User: The target is EspC, an excreted virulence factor from Nocardia.

Target sequence: MTDFHVCPQALRMQADEIKNTATHYETSARHIGEHRMARFTLGIFGQDVANVFNDTLTDVSDKLTKGKKTIASAGDGISACAKNYENLDADYYRKFGYINEQLGY

Starting minibinder: MSDAKKFFKIFRKKLMGVIESLKKAVKAAKKANPDSKEAKDEAIEALELLLKLLKVLSKEGGDDDEEAEEFIKEISELIKELAA

Co-folded model of the target and the binder:
């Protein structure tokens, strides 16, 4: 078989799989944020220790969010390709219809 | 129980929850596309931050804490698993 053609549905399925992977990074980053300490969890004199812990969790969450953005960017690119192929088909139909109208005046 | 031990008990409970949440991200990172090495490296860096925090907390406790050593081993194994 020598016929190639882009299937927008297959591109959308691939984009969904990649986005699902990015979702796991995002979900973990959110769950880590749930473990932050309130300001007075360790008492008034434990605030510095709680701040160090919360700063560390922020750094961890930021790392996971950065990883999520890297994966999601790949998925967004594939989604844009699928949309472009769909739009090219629509643009062709409009241009062909417009030409027919010009000829039939 | 001393105030220091009470503080570190609270920290360890929170850290346990963080480790469990991060294990889910580690699983996803292992399953992720190998071309996403940067995302995998970010998960490794997150684990290294937790490892550093745990070592500091263990040292501040001023004793040999077997539970802290078990957490250190678990995090170190996760890092090795991702780096392989």
């Amino acid at each position: 078989m020598t016929d190639f053609h882009v299937c927008p549905q297959a591109l959308r399925m691939q984009a969904d799989e990649i986005k699902n992977t990015a979702t796991h990074y995002e979900t973990s980053a959110r769950h880590i944020g749930e473990h932050r300490m309130a300001r007075f969890t360790l008492g008034i004199f434990g605030q510095d220790v709680a701040n160090v812990f919360n700063d560390t969790l922020t750094d961890v969450s930021d790392k996971l969010t950065k990883g999520k953005k890297t994966i999601a960017s790949a998925g967004d690119g594939i989604s844009a390709c699928a949309k472009n192929y769909e739009n090219l088909d629509a643009d062709y139909y409009r241009k062909f219809g417009y030409i027919n109208e010009q000829l039939g005046y | 129980m001393s105030d220091a031990k009470k503080f570190f008990k609270i920290f360890r409970k929170k850290l346990m929850g963080v480790i469990e949440s991060l294990k889910k991200a580690v699983k996803a990172a292992k399953k992720a596309n190998p071309d996403s090495k940067e995302a995998k490296d970010e998960a490794i860096e997150a684990l290294e931050l937790l490892l550093k925090l745990l070592k500091v907390l263990s040292k501040e406790g001023g004793d040999d804490d077997e539970e802290a050593e078990e957490f250190i081993k678990e995090i170190s194994e996760l890092i090795k698993e991702l780096a392989a």

Reply: Every structure and binding outcome here is predicted from a model of the interface, not measured.

User: What does p.Phe7Asn do in the binder's first helix?

Reply: Phe7 rests against target Leu42 and Gly46. With asparagine, predicted binding is about the same, and the starting design remains the baseline. The candidate cannot be placed reliably on the target, but the result suggests that the aromatic ring is dispensable.

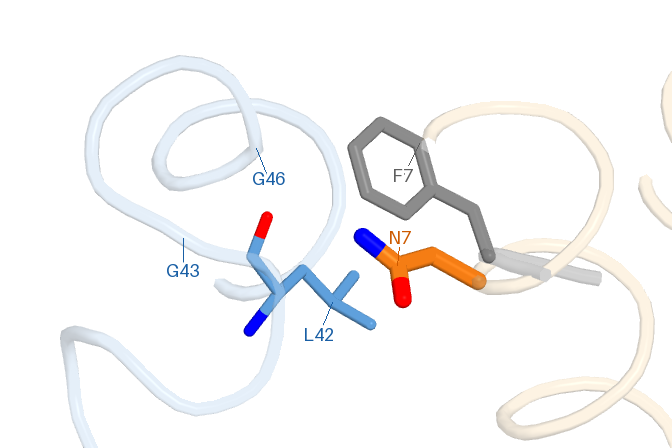
The p.Phe7Asn candidate is overlaid on the baseline pose, with the old side chain gray, the new one orange, and target Leu42, Gly43 and Gly46 blue. Dashes in these pictures mark polar contacts in a single prediction; the text follows the consensus of the predictions, so the two can differ.

User: What about p.Leu49Val in the second helix?

Reply: Leu49 lies against target Asp59 and Val60. This candidate ranks lower. Its pose is uncertain, though the shorter, beta-branched valine may reach the target less well and suit the helix less.

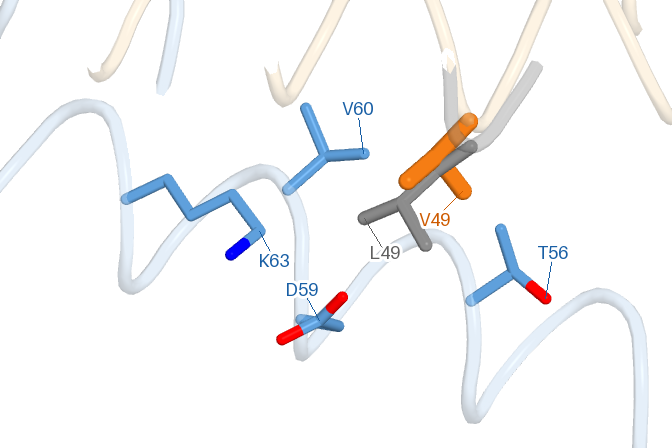
The p.Leu49Val site is shown with target Thr56, Asp59, Val60 and Lys63.

User: And p.Leu49Glu?

Reply: This replaces the same leucine, beside target Asp59 and Val60, and predicted binding is weaker. No dependable pose emerges. Glutamate would plausibly repel the aspartate while offering the valine a poorer nonpolar partner.

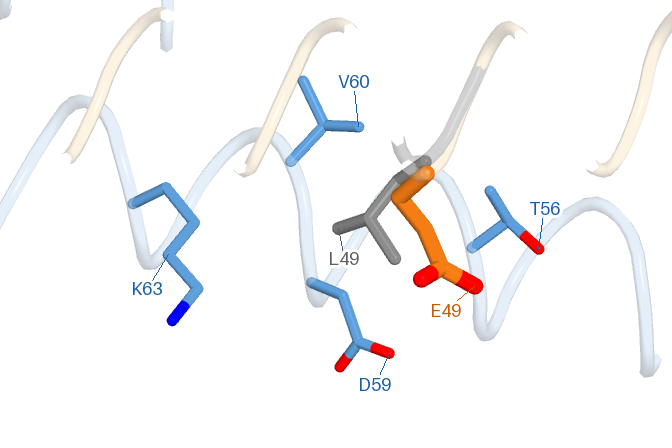
An overlay on the baseline pose shows p.Leu49Glu near target Asp59, Val60 and Lys63.

User: How does p.Ala25Glu fare?

Reply: Ala25, in the first helix, only grazes target Tyr25, Ser28 and Leu64. Computed binding goes down. The new contacts are unresolved, but a charge may be costly against this partly nonpolar patch.

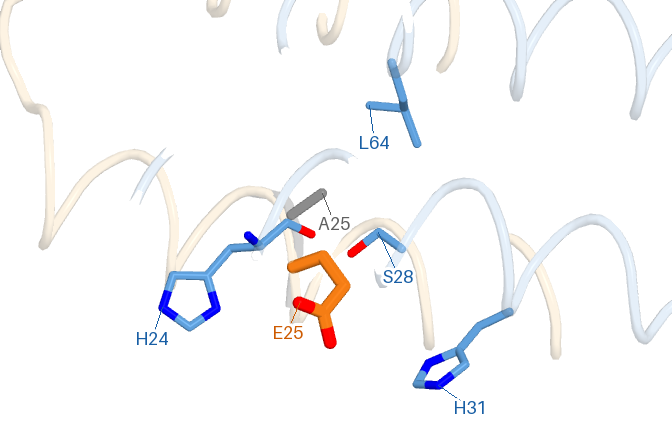
Here p.Ala25Glu is laid onto the baseline pose beside target His24, Ser28, His31 and Leu64.

User: What happens with p.Ala25Tyr/p.Ala28Ile?

Reply: Binder Ala25 makes those same light contacts, and Ala28, a turn along, touches target His24. Predicted affinity is lower, with no trustworthy pose. The larger side chains might crowd the interface, although neither can be blamed individually.

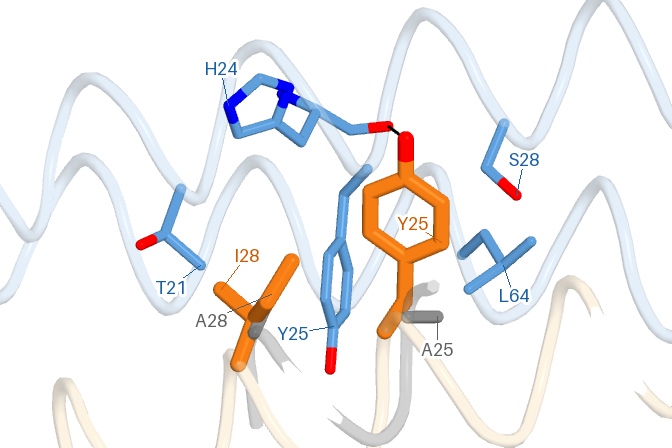
The p.Ala25Tyr/p.Ala28Ile pair appears with target Thr21, His24, Tyr25, Ser28 and Leu64.

User: And p.Phe7Val/p.Glu42Asp?

Reply: Phe7 meets target Leu42 and Gly46, while Glu42, in the binder's second helix, lies along target Lys63, Lys66 and Gly67. The predicted effect is negative. The geometry is unclear, and shortening either side chain could be responsible.

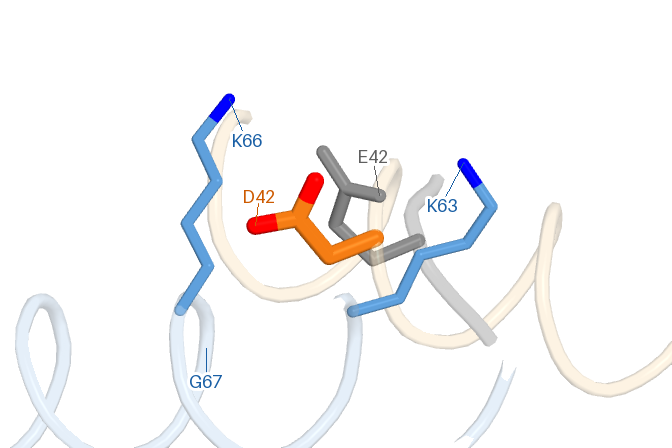
The p.Glu42Asp site is shown with target Lys63, Lys66 and Gly67.

User: What does p.Ala39Met do?

Reply: Ala39, in the second helix, nestles against target Tyr25, Gly67 and Ile71, and its backbone hydrogen-bonds to that tyrosine. The candidate ranks lower and has no reliable placement. An alanine facing a glycine lets helices approach closely, so methionine probably lacks room.

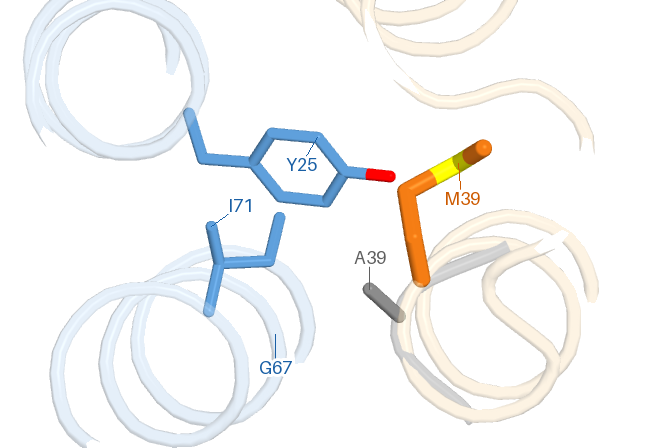
An overlay on the baseline pose places p.Ala39Met among target Tyr25, Gly67 and Ile71.

User: How about p.Phe11Glu?

Reply: Phe11, in the first helix, sits against target Met37, Val49 and Phe53. Predicted binding is weaker. The pose is unsettled, but the likely cost is trading hydrophobic packing for a charge in a greasy patch.

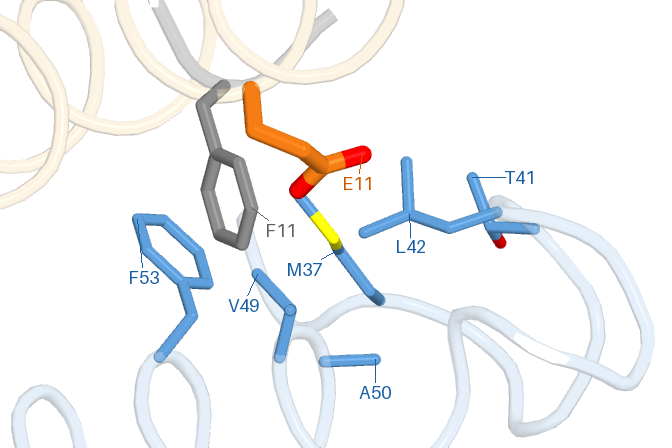
Here p.Phe11Glu is laid onto the baseline pose near target Met37, Leu42, Val49 and Phe53.

User: And p.Phe11Ser/p.Leu22Tyr?

Reply: Phe11 covers that same patch, and Leu22, further along the binder helix, contacts target Ile32 and Leu64. Computed binding goes down, and the new contacts cannot be assigned. Serine may leave a gap, tyrosine may be too bulky, or both.

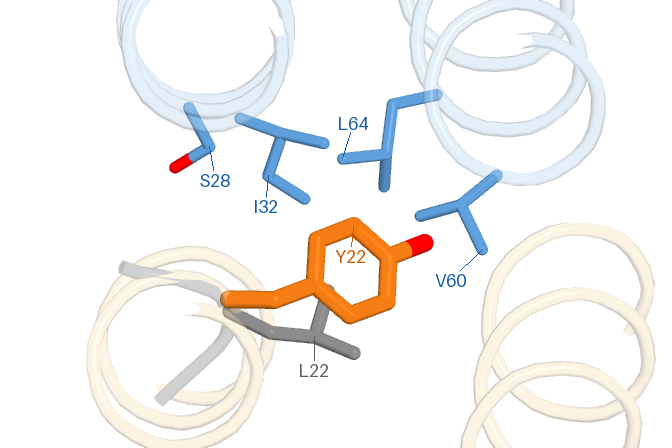
An overlay on the baseline pose shows p.Leu22Tyr with target Ser28, Ile32, Val60 and Leu64.

User: What about p.Leu22Tyr/p.Glu38Gln?

Reply: Leu22 meets target Ile32 and Leu64, whereas Glu38, in the binder's second helix, just brushes target Thr70. Predicted affinity is lower, again without a dependable pose. Tyrosine at position 22 is common to this candidate and the previous one, which suggests a poor fit without isolating it.

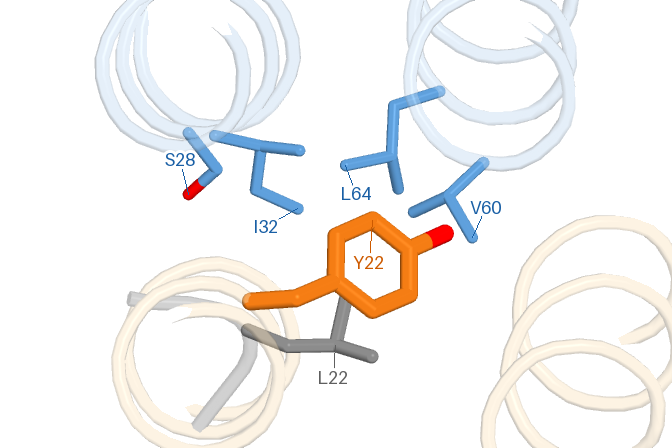
This candidate's p.Leu22Tyr is laid onto the baseline pose beside target Ser28, Ile32, Val60 and Leu64.

User: What does p.Glu42Asp do alone?

Reply: Glu42 runs alongside target Lys63, Lys66 and Gly67. The candidate ranks lower, so this substitution could account for the earlier result with p.Phe7Val. Its pose is uncertain, but aspartate keeps the charge and is a carbon shorter, so reach toward the lysines probably matters.

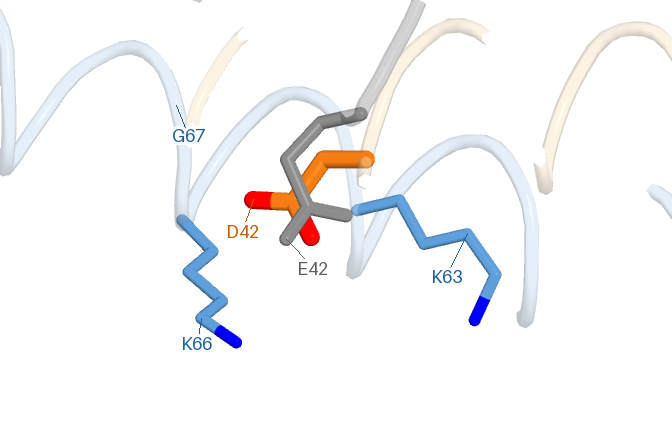
The lone p.Glu42Asp substitution appears with target Lys63, Lys66 and Gly67.

User: How does p.Val56Tyr fare?

Reply: Val56, in the second helix, has no consistent contact with the target. Predicted binding is stronger, and this candidate becomes the baseline. Tyr56 reaches target Val52, probably extending the hydrophobic interface with its ring. Elsewhere, binder Lys14 gains a hydrogen bond to the backbone of target His35, while binder Val18 loses touch with target Ile32.

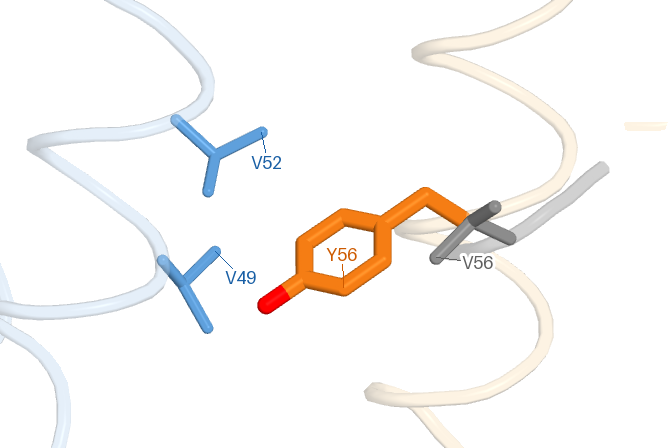
The p.Val56Tyr site is shown with target Val49 and Val52.

User: What does p.Ala25Leu do on that baseline?

Reply: Here Ala25 touches target Leu64. Computed binding goes up, and the leucine is carried forward. It lies against target His24 and Tyr25. Binder Leu15 and Val18 pick up target Phe53 and Ile32, respectively, and the backbone of binder Ala28 hydrogen-bonds to target Thr21. In exchange, binder Val18, Ser21 and Ala28 lose their respective contacts with target Leu57, Ile32 and Tyr25.

The site seems to have room for a medium-sized nonpolar side chain, without the charge of glutamate or the bulk of tyrosine.

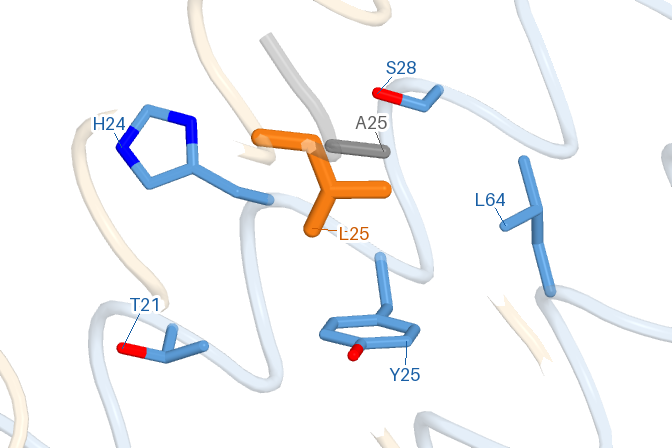
The p.Ala25Leu substitution appears among target Thr21, His24, Tyr25, Ser28 and Leu64.

User: And p.Ala4Arg/p.Phe11Met?

Reply: Ala4, early in the first helix, has no regular target partner, and Phe11 now contacts target Met37, Leu42, Val49 and Phe53. The pair ranks higher and joins the baseline. Arg4 makes no lasting contact either, Met11 keeps those partners except Leu42, and binder Pro34 loses target Ile18. These contacts do not explain the gain, and neither substitution can take sole credit.

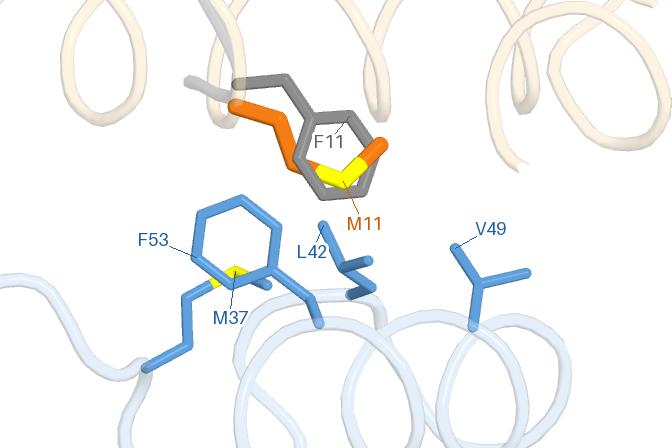
The p.Phe11Met site is shown with target Met37, Leu42, Val49 and Phe53.

User: What about p.Ala29Ile/p.Leu53Asp?

Reply: Ala29, in the first helix, skims target Thr21 and Tyr25. Binder Leu53, in the second, presses against target Val52, Phe53 and Thr56. Predicted binding is far weaker, with no reliable pose. Burying aspartate in a largely hydrophobic patch is a likely cause, though this pair does not separate the effects.

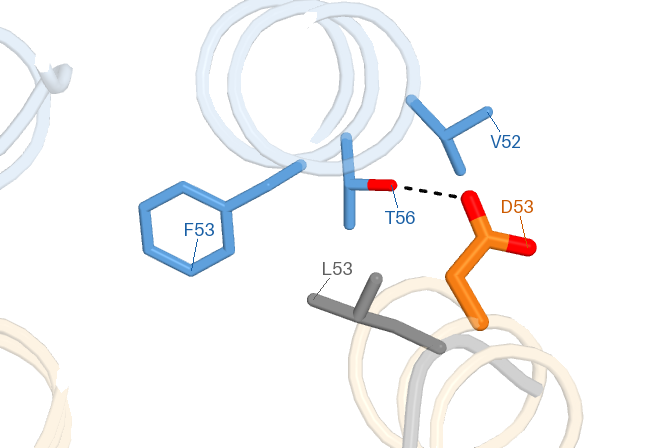
The p.Leu53Asp substitution appears with target Val52, Phe53 and Thr56.

User: And p.Leu53His?

Reply: This replaces the same leucine against target Val52, Phe53 and Thr56. Predicted affinity is much lower. Histidine still touches Val52 and Thr56 and hydrogen-bonds to the latter, but it loses Phe53, and binder Leu50 loses target Val60. The new polar bond apparently cannot make up for the missing hydrophobic packing.

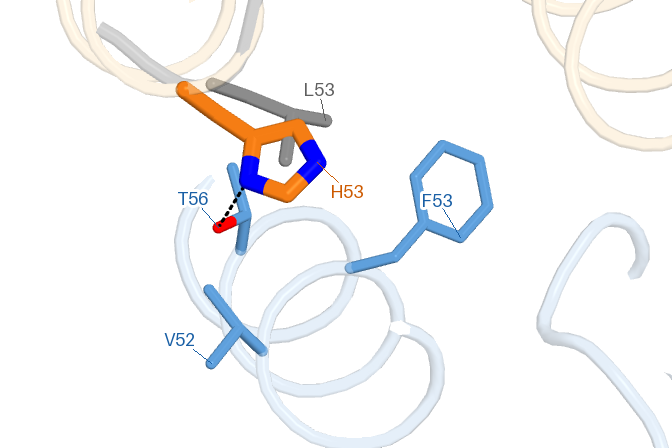
The p.Leu53His substitution appears with target Val52, Phe53 and Thr56.

User: What happens with p.Phe7Met/p.Ser36Ile?

Reply: Phe7 rests on target Leu42 and Gly46, and Ser36, in the binder's connecting loop, hardly reaches target Ile71. The predicted effect is positive, so both enter the baseline. Met7 contacts target Leu42 and Val49, binder Ile36 settles against target Ile71, and binder Met11 gains target Leu42. Better nonpolar packing at either end of the interface could explain the result.

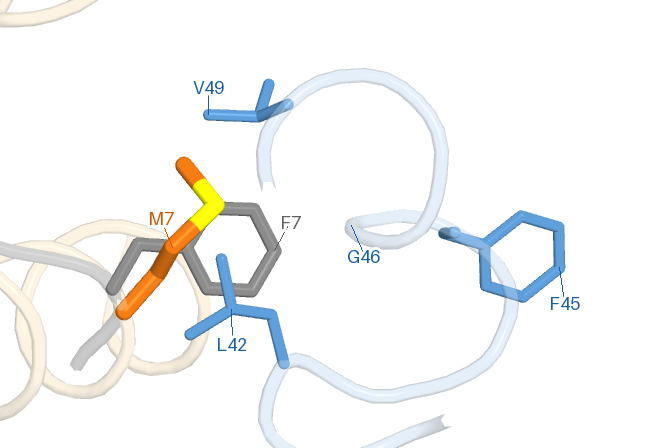
The p.Phe7Met site is shown with target Leu42, Phe45, Gly46 and Val49.

User: How about p.Gly17Pro/p.Ile36Val?

Reply: Gly17, midway along the first helix, grazes target His35, while binder Ile36 contacts target Ile71. Computed binding goes down, and the baseline stays. Pro17 leans on target His35, and Val36 keeps target Ile71. Binder Ser21 and Ala28 gain hydrogen bonds to target Ser28 and Thr21, respectively, and binder Leu22 meets target Leu64.

However, binder Ile10 loses target Thr41, and binder Lys14 loses both target Phe53 and its hydrogen bond to target His35. Proline may distort the helix, although the smaller valine could also contribute.

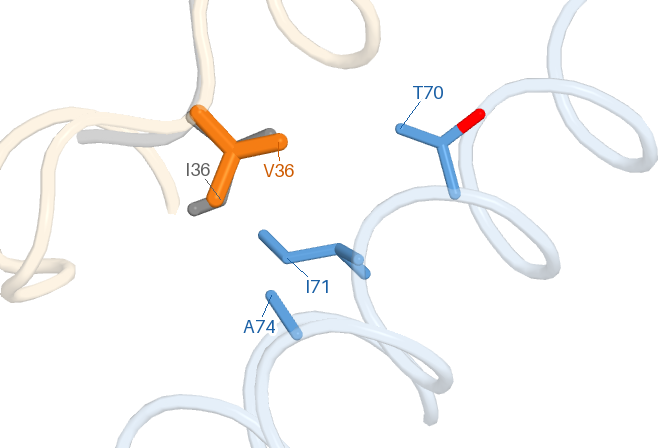
The p.Ile36Val substitution appears with target Thr70, Ile71 and Ala74.

User: What does p.Ala29Ile/p.Glu60Val do?

Reply: Ala29 lightly touches target Thr21 and Tyr25, and Glu60, in the binder's second helix, has no stable target contact. Predicted affinity is essentially unchanged, so neither is kept. Ile29 meets target Tyr25, and Val60 brushes target Val49. Binder Pro34, Ile36 and Ala39 gain target Ile71, Ala74 and Thr70, respectively, but Ala39 stops packing against target Tyr25.

The gains and losses may cancel. Isoleucine at position 29 seems tolerated, which points to p.Leu53Asp as the main cause of that earlier pair's steep drop.

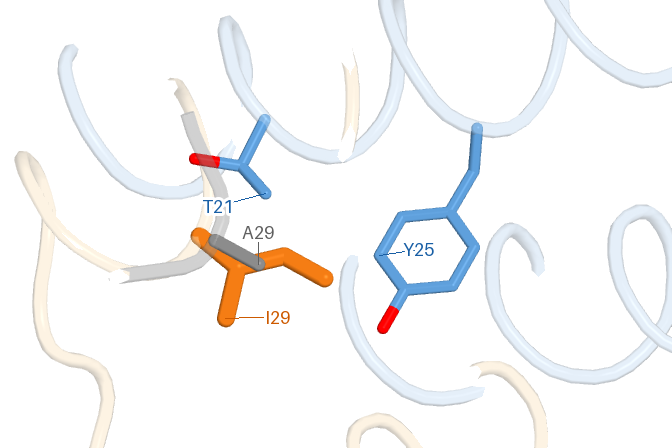
The p.Ala29Ile site is shown with target Thr21 and Tyr25.

User: Which design ranks highest overall?

Reply: It carries p.Ala4Arg/p.Phe7Met/p.Phe11Met/p.Ala25Leu/p.Ser36Ile/p.Val56Tyr. Its predicted binding is far stronger than the starting design's, and its interface is modelled with confidence.

Final sequence: MSDRKKMFKIMRKKLMGVIESLKKLVKAAKKANPDIKEAKDEAIEALELLLKLLKYLSKEGGDDDEEAEEFIKEISELIKELAA

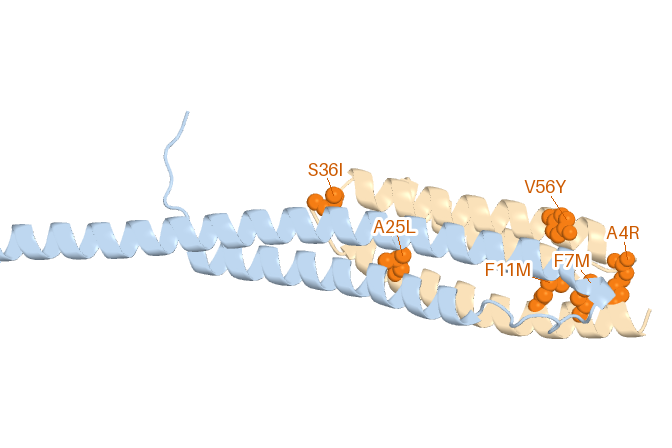
The final complex shows the target in pale blue and the binder in pale orange, with side chains that differ from the start as orange spheres.

User: What does this target want from a binder?

Reply: The predictions favor a long, mostly nonpolar face on two helices. Binder Met7, Ile10, Met11, Leu15 and Leu53 cover the patch around target Leu42, Val49 and Phe53. Binder Val18 and Leu22 meet target Ile32, and binder Leu49 and Leu50 meet target Val60. The clearest additions are leucine at binder position 25, against target His24 and Tyr25, and tyrosine at 56, against target Val52. Binder Arg4, Met7, Met11 and Ile36 have support only as members of pairs.

The favored model also keeps a small alanine at binder position 39, opposite target Gly67. Binder Glu42 forms salt bridges with target Lys63 and Lys66, binder Glu45 pairs with target Lys63, and binder Lys14 hydrogen-bonds to the backbone of target His35.

In the binder, the predictions argue against glutamate at 11, 25 or 49, shorter side chains at 42 or 49, bulk at 39 and, most strongly, polar replacements for Leu53. Tyrosine at 22 and proline at 17 also look unfavorable, though neither appears alone.